# Fitting a nanobody to a porin surface

Oily side chains, acidic groups and glycine-rich loops lie side by side on this porin family protein from Niabella. A binder must bury nonpolar surface there without stranding polar groups that would otherwise be satisfied by water.

Target: MYIKKLTLAIAAVMSTVMMNAQSGLGIQAGVNFANVAGKDVSGAKLKTGFQVGVNYDLKMSEEFSLQPGLNYLQNGLKATGTFGDNTSSELKLNLPFLQLPILFKYHPEVSDGNKVILAAGPYASYGIGKIKASSGNMSETEDWGNINDGGFKRFDAGVKLIIGYELRNGLSLNLNGDLGLTRAVEDVKAHYSAFGITLGYRFK

Starting nanobody: EVKLVESGGGLVQPGGSLRLSCAASGSKNINVSMGWYRQTPGKQRDLVADIFFDGNTNYGDSVKGRFTISRDNTKNTVYLQMNSLKPEDTAVYYCYGYILFLGDYWGQGTQVTVSS

A model of the two together, with the target as the first chain:
Amino acid sequence: MYIKKLTLAIAAVMSTVMMNAQSGLGIQAGVNFANVAGKDVSGAKLKTGFQVGVNYDLKMSEEFSLQPGLNYLQNGLKATGTFGDNTSSELKLNLPFLQLPILFKYHPEVSDGNKVILAAGPYASYGIGKIKASSGNMSETEDWGNINDGGFKRFDAGVKLIIGYELRNGLSLNLNGDLGLTRAVEDVKAHYSAFGITLGYRFK
Amino acid sequence: EVKLVESGGGLVQPGGSLRLSCAASGSKNINVSMGWYRQTPGKQRDLVADIFFDGNTNYGDSVKGRFTISRDNTKNTVYLQMNSLKPEDTAVYYCYGYILFLGDYWGQGTQVTVSS
Repeated sequence: MYIKKLTLAIAAVMSTVMMNAQSGLGIQAGVNFANVAGKDVSGAKLKTGFQVGVNYDLKMSEEFSLQPGLNYLQNGLKATGTFGDNTSSELKLNLPFLQLPILFKYHPEVSDGNKVILAAGPYASYGIGKIKASSGNMSETEDWGNINDGGFKRFDAGVKLIIGYELRNGLSLNLNGDLGLTRAVEDVKAHYSAFGITLGYRFK
Repeated sequence: EVKLVESGGGLVQPGGSLRLSCAASGSKNINVSMGWYRQTPGKQRDLVADIFFDGNTNYGDSVKGRFTISRDNTKNTVYLQMNSLKPEDTAVYYCYGYILFLGDYWGQGTQVTVSS
């Protein structure tokens, strides 16, 4: 009799601890608009993909947090335009990355528990799987490039910016801008770039 | 270093055929389009044919119906099948490639001569 009551009490305490331990956890998902930008790049246009990830707010004060995260995102680009006389042709490149951002987050309350989100910080990314090149009904996979041989570099490091709005229930809408500071292709002054729109949820 | 290497030129009689080949090497960057231009002395290079990554093609007016361009993306190679050759087709034929981020590249040229 008492053992059953003790078991229920332990489960309730453990559930409460697990709920509190998740109070900083957030998830997000959305669209990603990626390009490769730079001085030596011509004909590259935005490619639409998706992004999904998790993050954790490490509170530093009422309005400031440090936010590490882990994201899957699709970088890439489209090549279109005057490649020959066929103006309807386009080449799409999908470059899947796993990204580790560490953001400094400013999140002041503006109304009834709702918050404005301003975040910025470094990220490091690593290309996973293979690059997919597609045009029309044709598709090929390509390996990531090496430091000496051209092709797309698997490693990317840069800065990430977020602006957003978080409701008191933890739901948010966010815009991000990602700017790579390392070269996307060896021997080309070009960098990975992206911006995106995500819906987020912060567990409370 | 990117290189475009042509082969298949030569001398042929009117009404004959030749097949040109051009292989691209020296970069892992994607060949977005490849093609052929030709030049006679004292004139600018004229488009003969080009082909986009997906196989879409464009031909110069003087060669439509006689020439066929194709590409093998796995070998980074473009081919030009030239049929029903005329003396007017005599020129230096240059392989052309547009390589993603690197821009336009040209081969050294191969002479095609159509004569009796």

All structures here are computed, so every binding effect is a prediction rather than a measurement. Numbering runs sequentially along each chain, not by an antibody scheme. Each round makes replacements in the binder's parent sequence, the best design so far.

## Round 1: Ser27→Arg, Lys28→His, Asp50→Phe, Asn56→Asp

Problem: Are these replacements good or bad for predicted binding?

Solution: Bad, so the parent stays. Originally, Lys28 in CDR1 rests on target Asp149 and Gly150, Asn56 in CDR2 hydrogen-bonds to target Ser89, and the other two lack steady contacts. The variant has no reliable pose, leaving the cause unresolved.

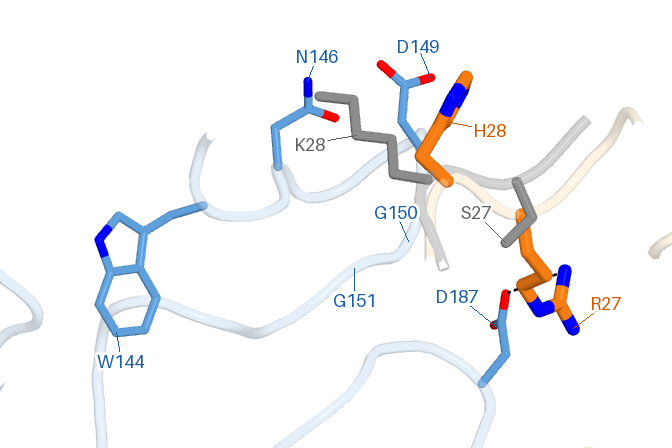
Ser27→Arg and Lys28→His near target Asp149 and Gly150, with old side chains gray, new ones orange and target residues blue. Here and below, any dashes link polar atoms that lie close in one sampled model; the description keeps to bonds found in a majority of the models.

## Round 2: Gly26→Asn, Phe101→Leu

Problem: Would this pair be expected to raise or lower binding?

Solution: Raise it, most likely, and both carry forward. In CDR3, Leu101 keeps phenylalanine's contacts with target Val36, Leu77, Phe152 and Val185, gives up Val41 and Val188, and adds a backbone hydrogen bond to Ser42. Asn26 only grazes the target. A smaller side chain may let CDR3 settle, though neither replacement is tested alone.

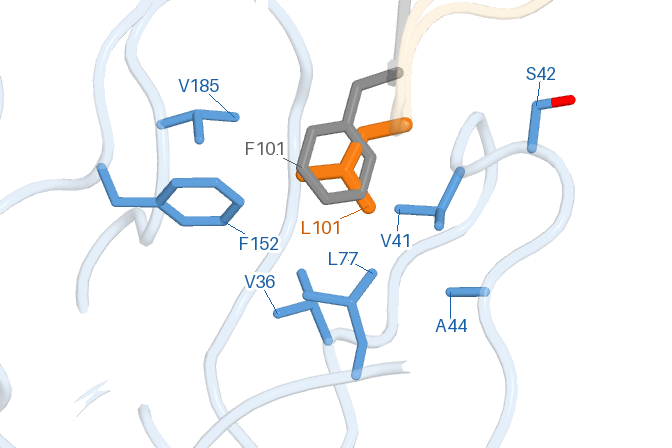
Phe101→Leu among target Val36, Ser42, Leu77 and Phe152.

## Round 3: Leu100→Val

Problem: Plainly, does Leu100→Val help or harm modelled binding?

Solution: Neither, really, and Leu100 stays. This CDR3 side chain trades target Leu77 and Phe152 for Ala79 and Leu93, apparently exchanging one nonpolar foothold for another.

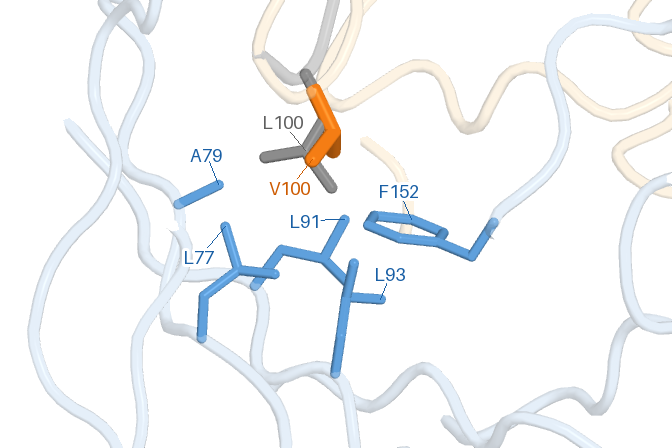
Leu100→Val near target Leu77, Ala79, Leu93 and Phe152.

## Round 4: Asp50→Glu

Problem: Is predicted binding diminished by Asp50→Glu?

Solution: No, it is about the same, and the parent stays. Aspartate in this CDR2 position merely brushes target Phe83, and glutamate finds no steady partner, so little seems at stake.

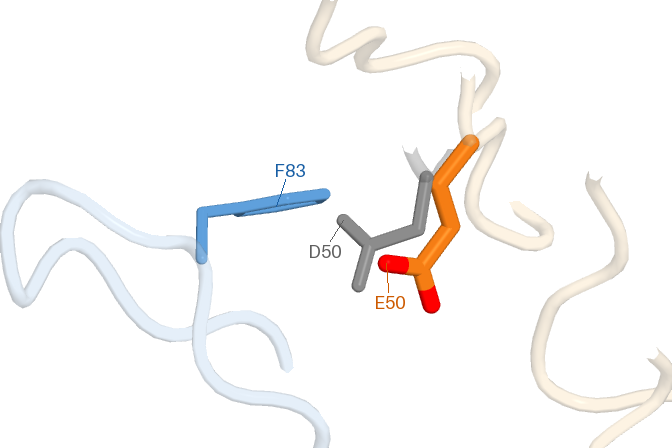
Asp50→Glu beside target Phe83.

## Round 5: Ser27→Glu, Phe53→Leu

Problem: What is the computed verdict on this pair: tighter, looser or the same?

Solution: Looser, so neither is kept. Phe53 in CDR2 covers target Leu91, Ala133 and Glu140, whereas leucine reaches Leu91 and Met138. Glu27 loses serine's faint contact with target Asp149. Either the missing ring or the added acid could be responsible.

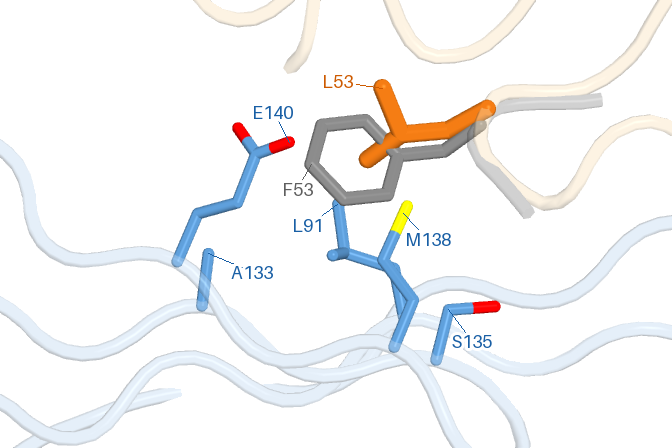
Phe53→Leu near target Leu91, Ala133, Met138 and Glu140.

## Round 6: Asp54→Arg, Tyr98→Lys, Leu100→Lys, Gly103→Arg

Problem: Is this variant predicted to strengthen or weaken binding?

Solution: To weaken it greatly, and it is dropped. In the parent, Asp54 hydrogen-bonds to target Ser89 and Ser135, Tyr98 bonds to target Ser42, and Gly103 skims that same serine. No dependable pose emerges for the variant. Placing lysine where Leu100 meets oily target Leu77 and Phe152 is one plausible cost.

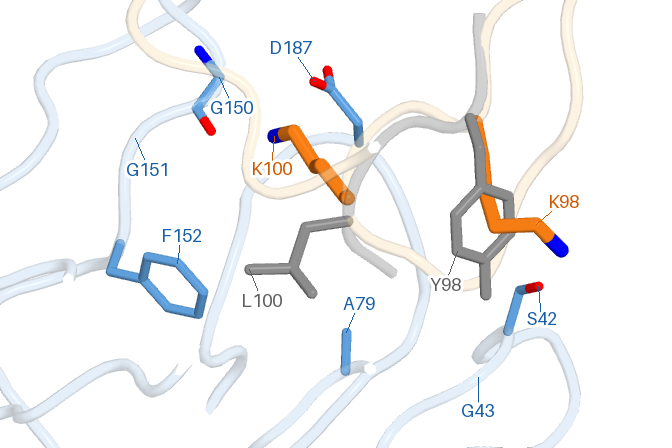
Leu100→Lys and Tyr98→Lys, laid onto the parent's pose, near target Ser42, Ala79 and Phe152.

## Round 7: Ile30→Val, Leu101→Ala

Problem: Is this pair good or bad for modelled binding?

Solution: Neither, and the parent stays. Ala101 retains only target Phe152, while Val30 in CDR1 keeps target Leu93 and adds Ala133 and Glu142. Gains may offset losses, so alanine is not shown to be harmless alone.

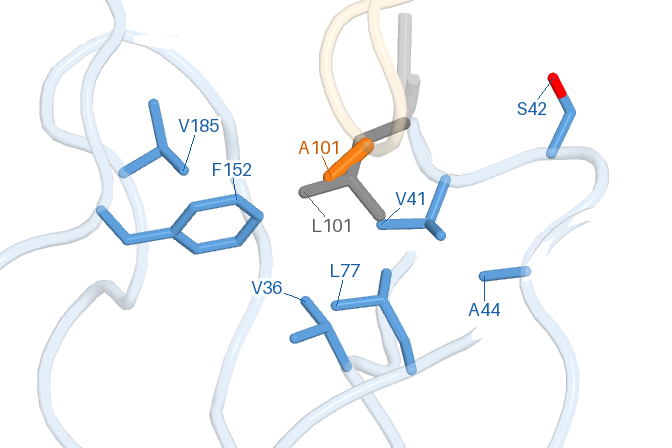
Leu101→Ala among target Val36, Leu77, Phe152 and Val185.

## Round 8: Leu102→Met

Problem: Should Leu102→Met raise or lower predicted binding?

Solution: It likely leaves binding unchanged, and Leu102 stays. Leucine in CDR3 lies against target Asp187 and Val188, which methionine hardly reaches, suggesting that this packing contributes little.

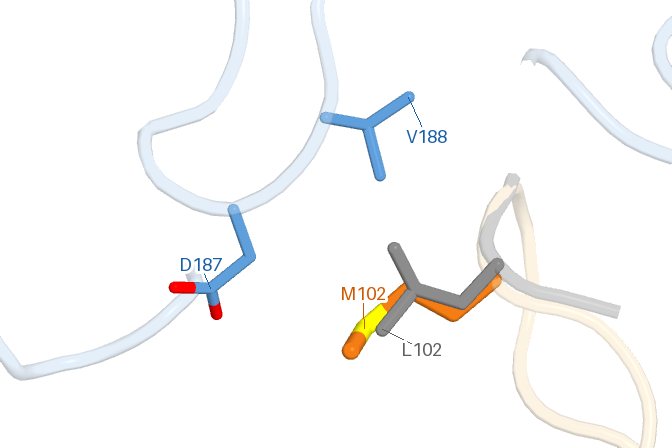
Leu102→Met beside target Asp187 and Val188.

## Round 9: Asp54→Gln, Asn56→Ile, Leu101→Thr, Leu102→Lys

Problem: Do these replacements help or harm predicted binding?

Solution: They harm it severely and are discarded. The parent's Asp54 and Asn56 both hydrogen-bond to target Ser89, a bond isoleucine's side chain cannot make, and threonine brings a hydroxyl to Leu101's oily site. Without a trustworthy pose, no single replacement can be blamed, including Lys102.

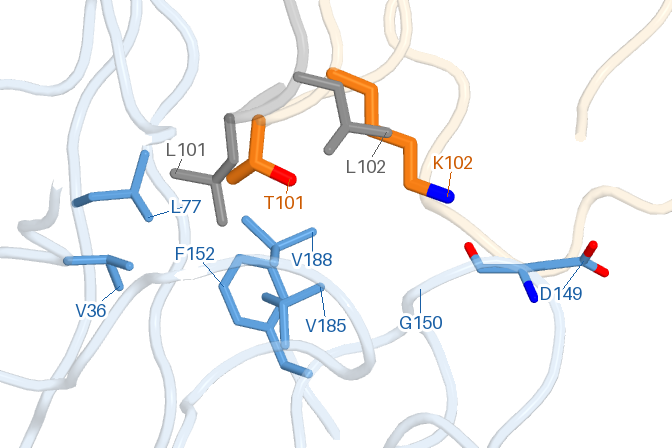
Leu101→Thr and Leu102→Lys near target Val36, Phe152 and Val188.

## Round 10: Leu102→Arg

Problem: Is computed binding diminished by Leu102→Arg?

Solution: No, it is enhanced, and Arg102 joins the parent sequence. Arginine keeps the contact with target Val188, forms a salt bridge with Asp187 and hydrogen-bonds to the Gly150 backbone. Its charged tip probably supplies what leucine and methionine cannot.

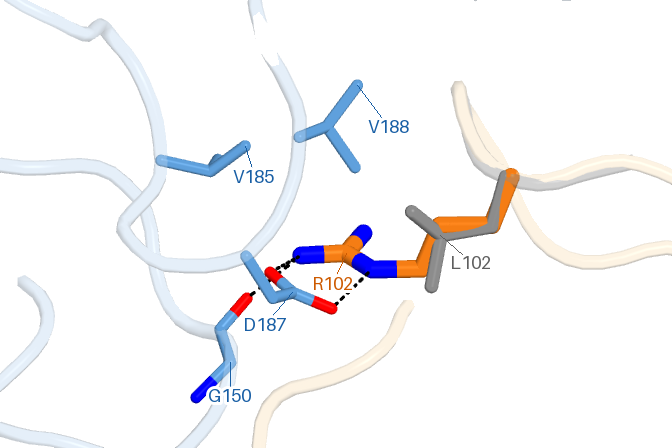
Leu102→Arg with target Gly150, Asp187 and Val188.

## Round 11: Asn29→Leu, Ser33→Asn, Phe53→Tyr, Gly55→Arg

Problem: Is predicted binding tighter, looser or the same with this set?

Solution: Tighter, and all four carry forward. Tyr53 preserves the ring's packing and adds hydrogen bonds to target Glu140 and Glu142. Arg55, where glycine had no steady contact, pairs with target Glu140 and leans on Met138. In CDR1, Leu29 settles on target Gly150 and Asn33 brushes Phe83. Complementing the glutamates plausibly helps, but the credit cannot be divided.

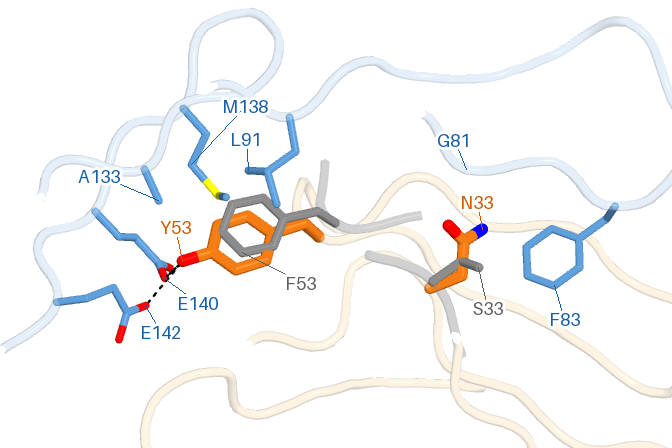
Phe53→Tyr and Ser33→Asn near target Phe83, Leu91, Glu140 and Glu142.

## Round 12: Arg102→Asp

Problem: Is Arg102→Asp predicted to strengthen or weaken binding?

Solution: To weaken it, so Arg102 stays. Aspartate still touches target Val188 but loses the Asp187 salt bridge and the Gly150 hydrogen bond, supporting the inference that arginine's polar interactions matter.

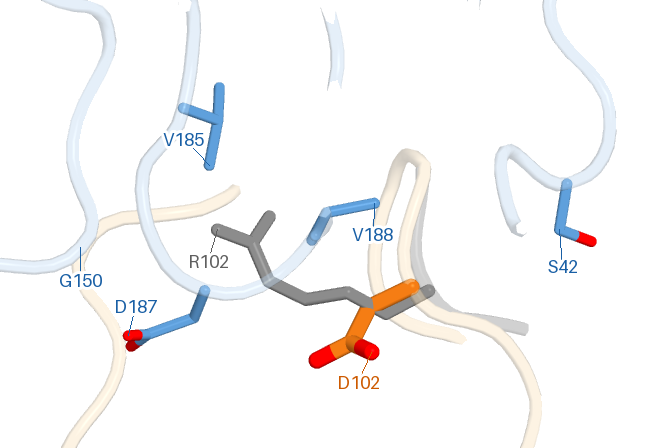
Arg102→Asp with target Gly150, Asp187 and Val188.

## Round 13: Asp54→Phe, Leu101→Met

Problem: Are these two good or bad for computed binding?

Solution: Good, and both are kept. Phe54 gives up a hydrogen bond to target Ser135 but spreads across Leu91, Ala133 to Ser135, and Met138 to Glu140. Met101 reproduces leucine's contacts. The broader CDR2 packing is the likelier explanation, although it is not isolated.

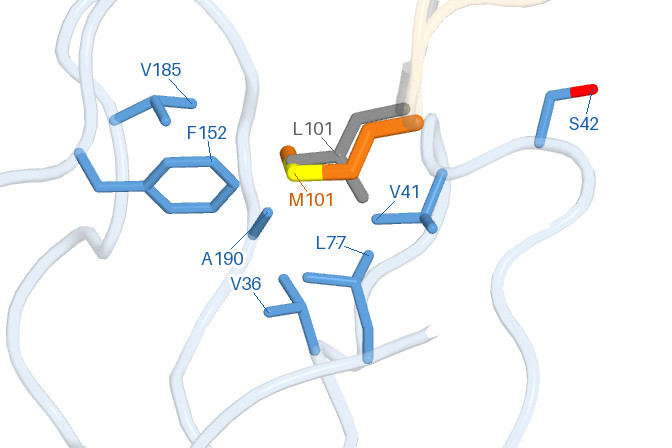
Leu101→Met among target Val36, Leu77, Phe152 and Val185.

## Round 14: Phe52→Trp, Tyr53→Glu, Thr57→Ser, Met101→Leu

Problem: Would this set be expected to raise or lower binding?

Solution: Lower it sharply, and the parent stays. Glu53 loses the hydrogen bond to target Glu142 and puts negative charge beside both that residue and Glu140, which probably repel it. Trp52 keeps target Phe83 but leaves Ser88, Leu91 and Ser135. Ser57 loses only glancing contacts, and Leu101 matches methionine's.

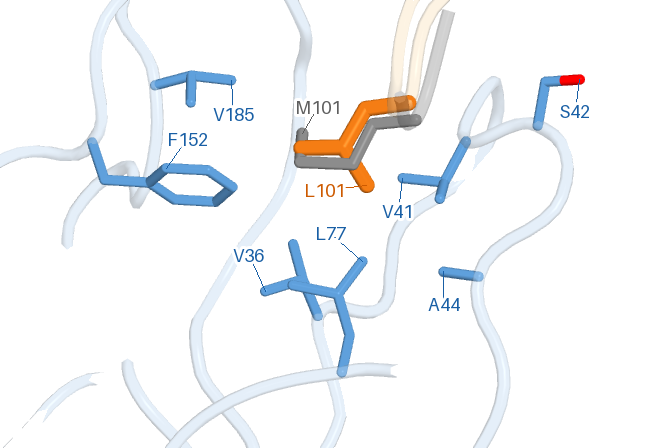
Met101→Leu among target Val36, Leu77, Phe152 and Val185.

## Round 15: Asn56→Gln, Gly103→Leu

Problem: Does this pair help or harm modelled binding?

Solution: It harms it greatly, so neither is kept. Asn56 now rests on target Gly84 and hydrogen-bonds to Thr87 and Ser88, all lost with the longer glutamine. Leu103 makes no steady contact, though replacing glycine might distort CDR3. Either could explain the drop.

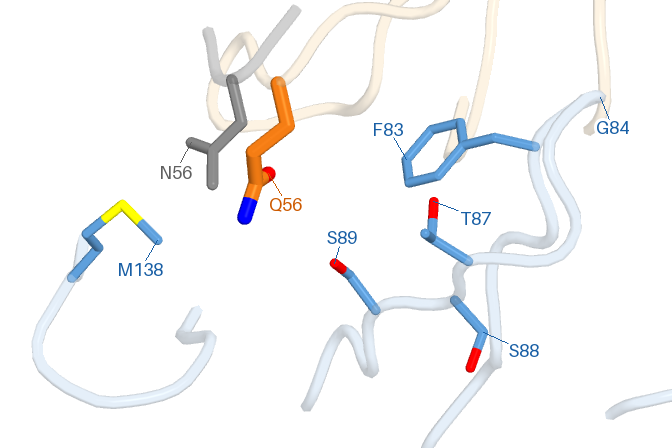
Asn56→Gln near target Gly84, Thr87 and Ser88.

## Round 16: Phe52→Tyr, Leu100→Asp

Problem: Is predicted binding diminished in this variant?

Solution: Yes, greatly, and it is dropped. Asp100 only grazes target Ala79, abandoning Leu77, Leu93 and Phe152. Tyr52 gains hydrogen bonds to target Ser135 and the Glu90 backbone but leaves Phe83 and Leu91. Lost nonpolar packing at either position is a likely cause.

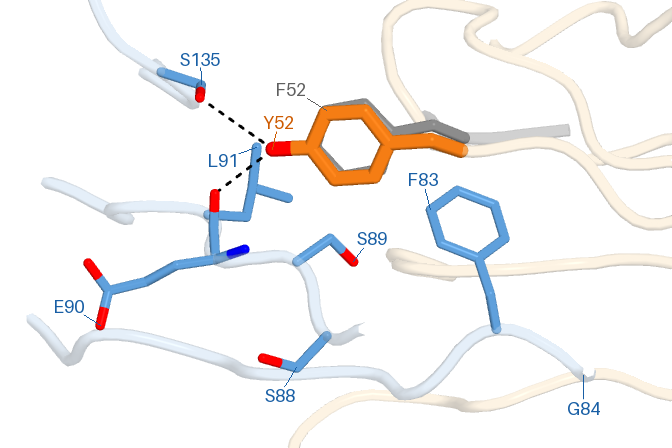
Phe52→Tyr near target Phe83, Glu90, Leu91 and Ser135.

## What this target wants

The best design comes from round 13, with a confidently modelled interface and predicted binding far better than at the start.

Final nanobody: EVKLVESGGGLVQPGGSLRLSCAASNSKLINVNMGWYRQTPGKQRDLVADIFYFRNTNYGDSVKGRFTISRDNTKNTVYLQMNSLKPEDTAVYYCYGYILMRGDYWGQGTQVTVSS

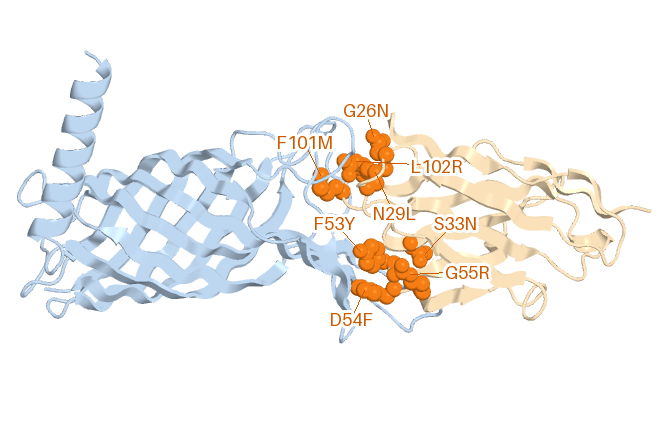
The final complex, with the target pale blue, the binder pale orange and side chains that differ from the start as orange spheres.

In CDR2, the predictions favor aromatic rings at 52, 53 and 54 around target Leu91, with Tyr53 and Arg55 addressing target Glu142 and Glu140, and a short amide at 56. In CDR3, they favor nonpolar side chains at 100 and 101 against target Leu77 and Phe152, with leucine or methionine fitting 101. Arginine at 102, facing target Asp187, has the clearest support because it is tested alone.

The predictions disfavor acid at 102 and, from combined replacements only, acid at 53, charge at 100, larger rings at 52 and changes to Asn56 or Gly103.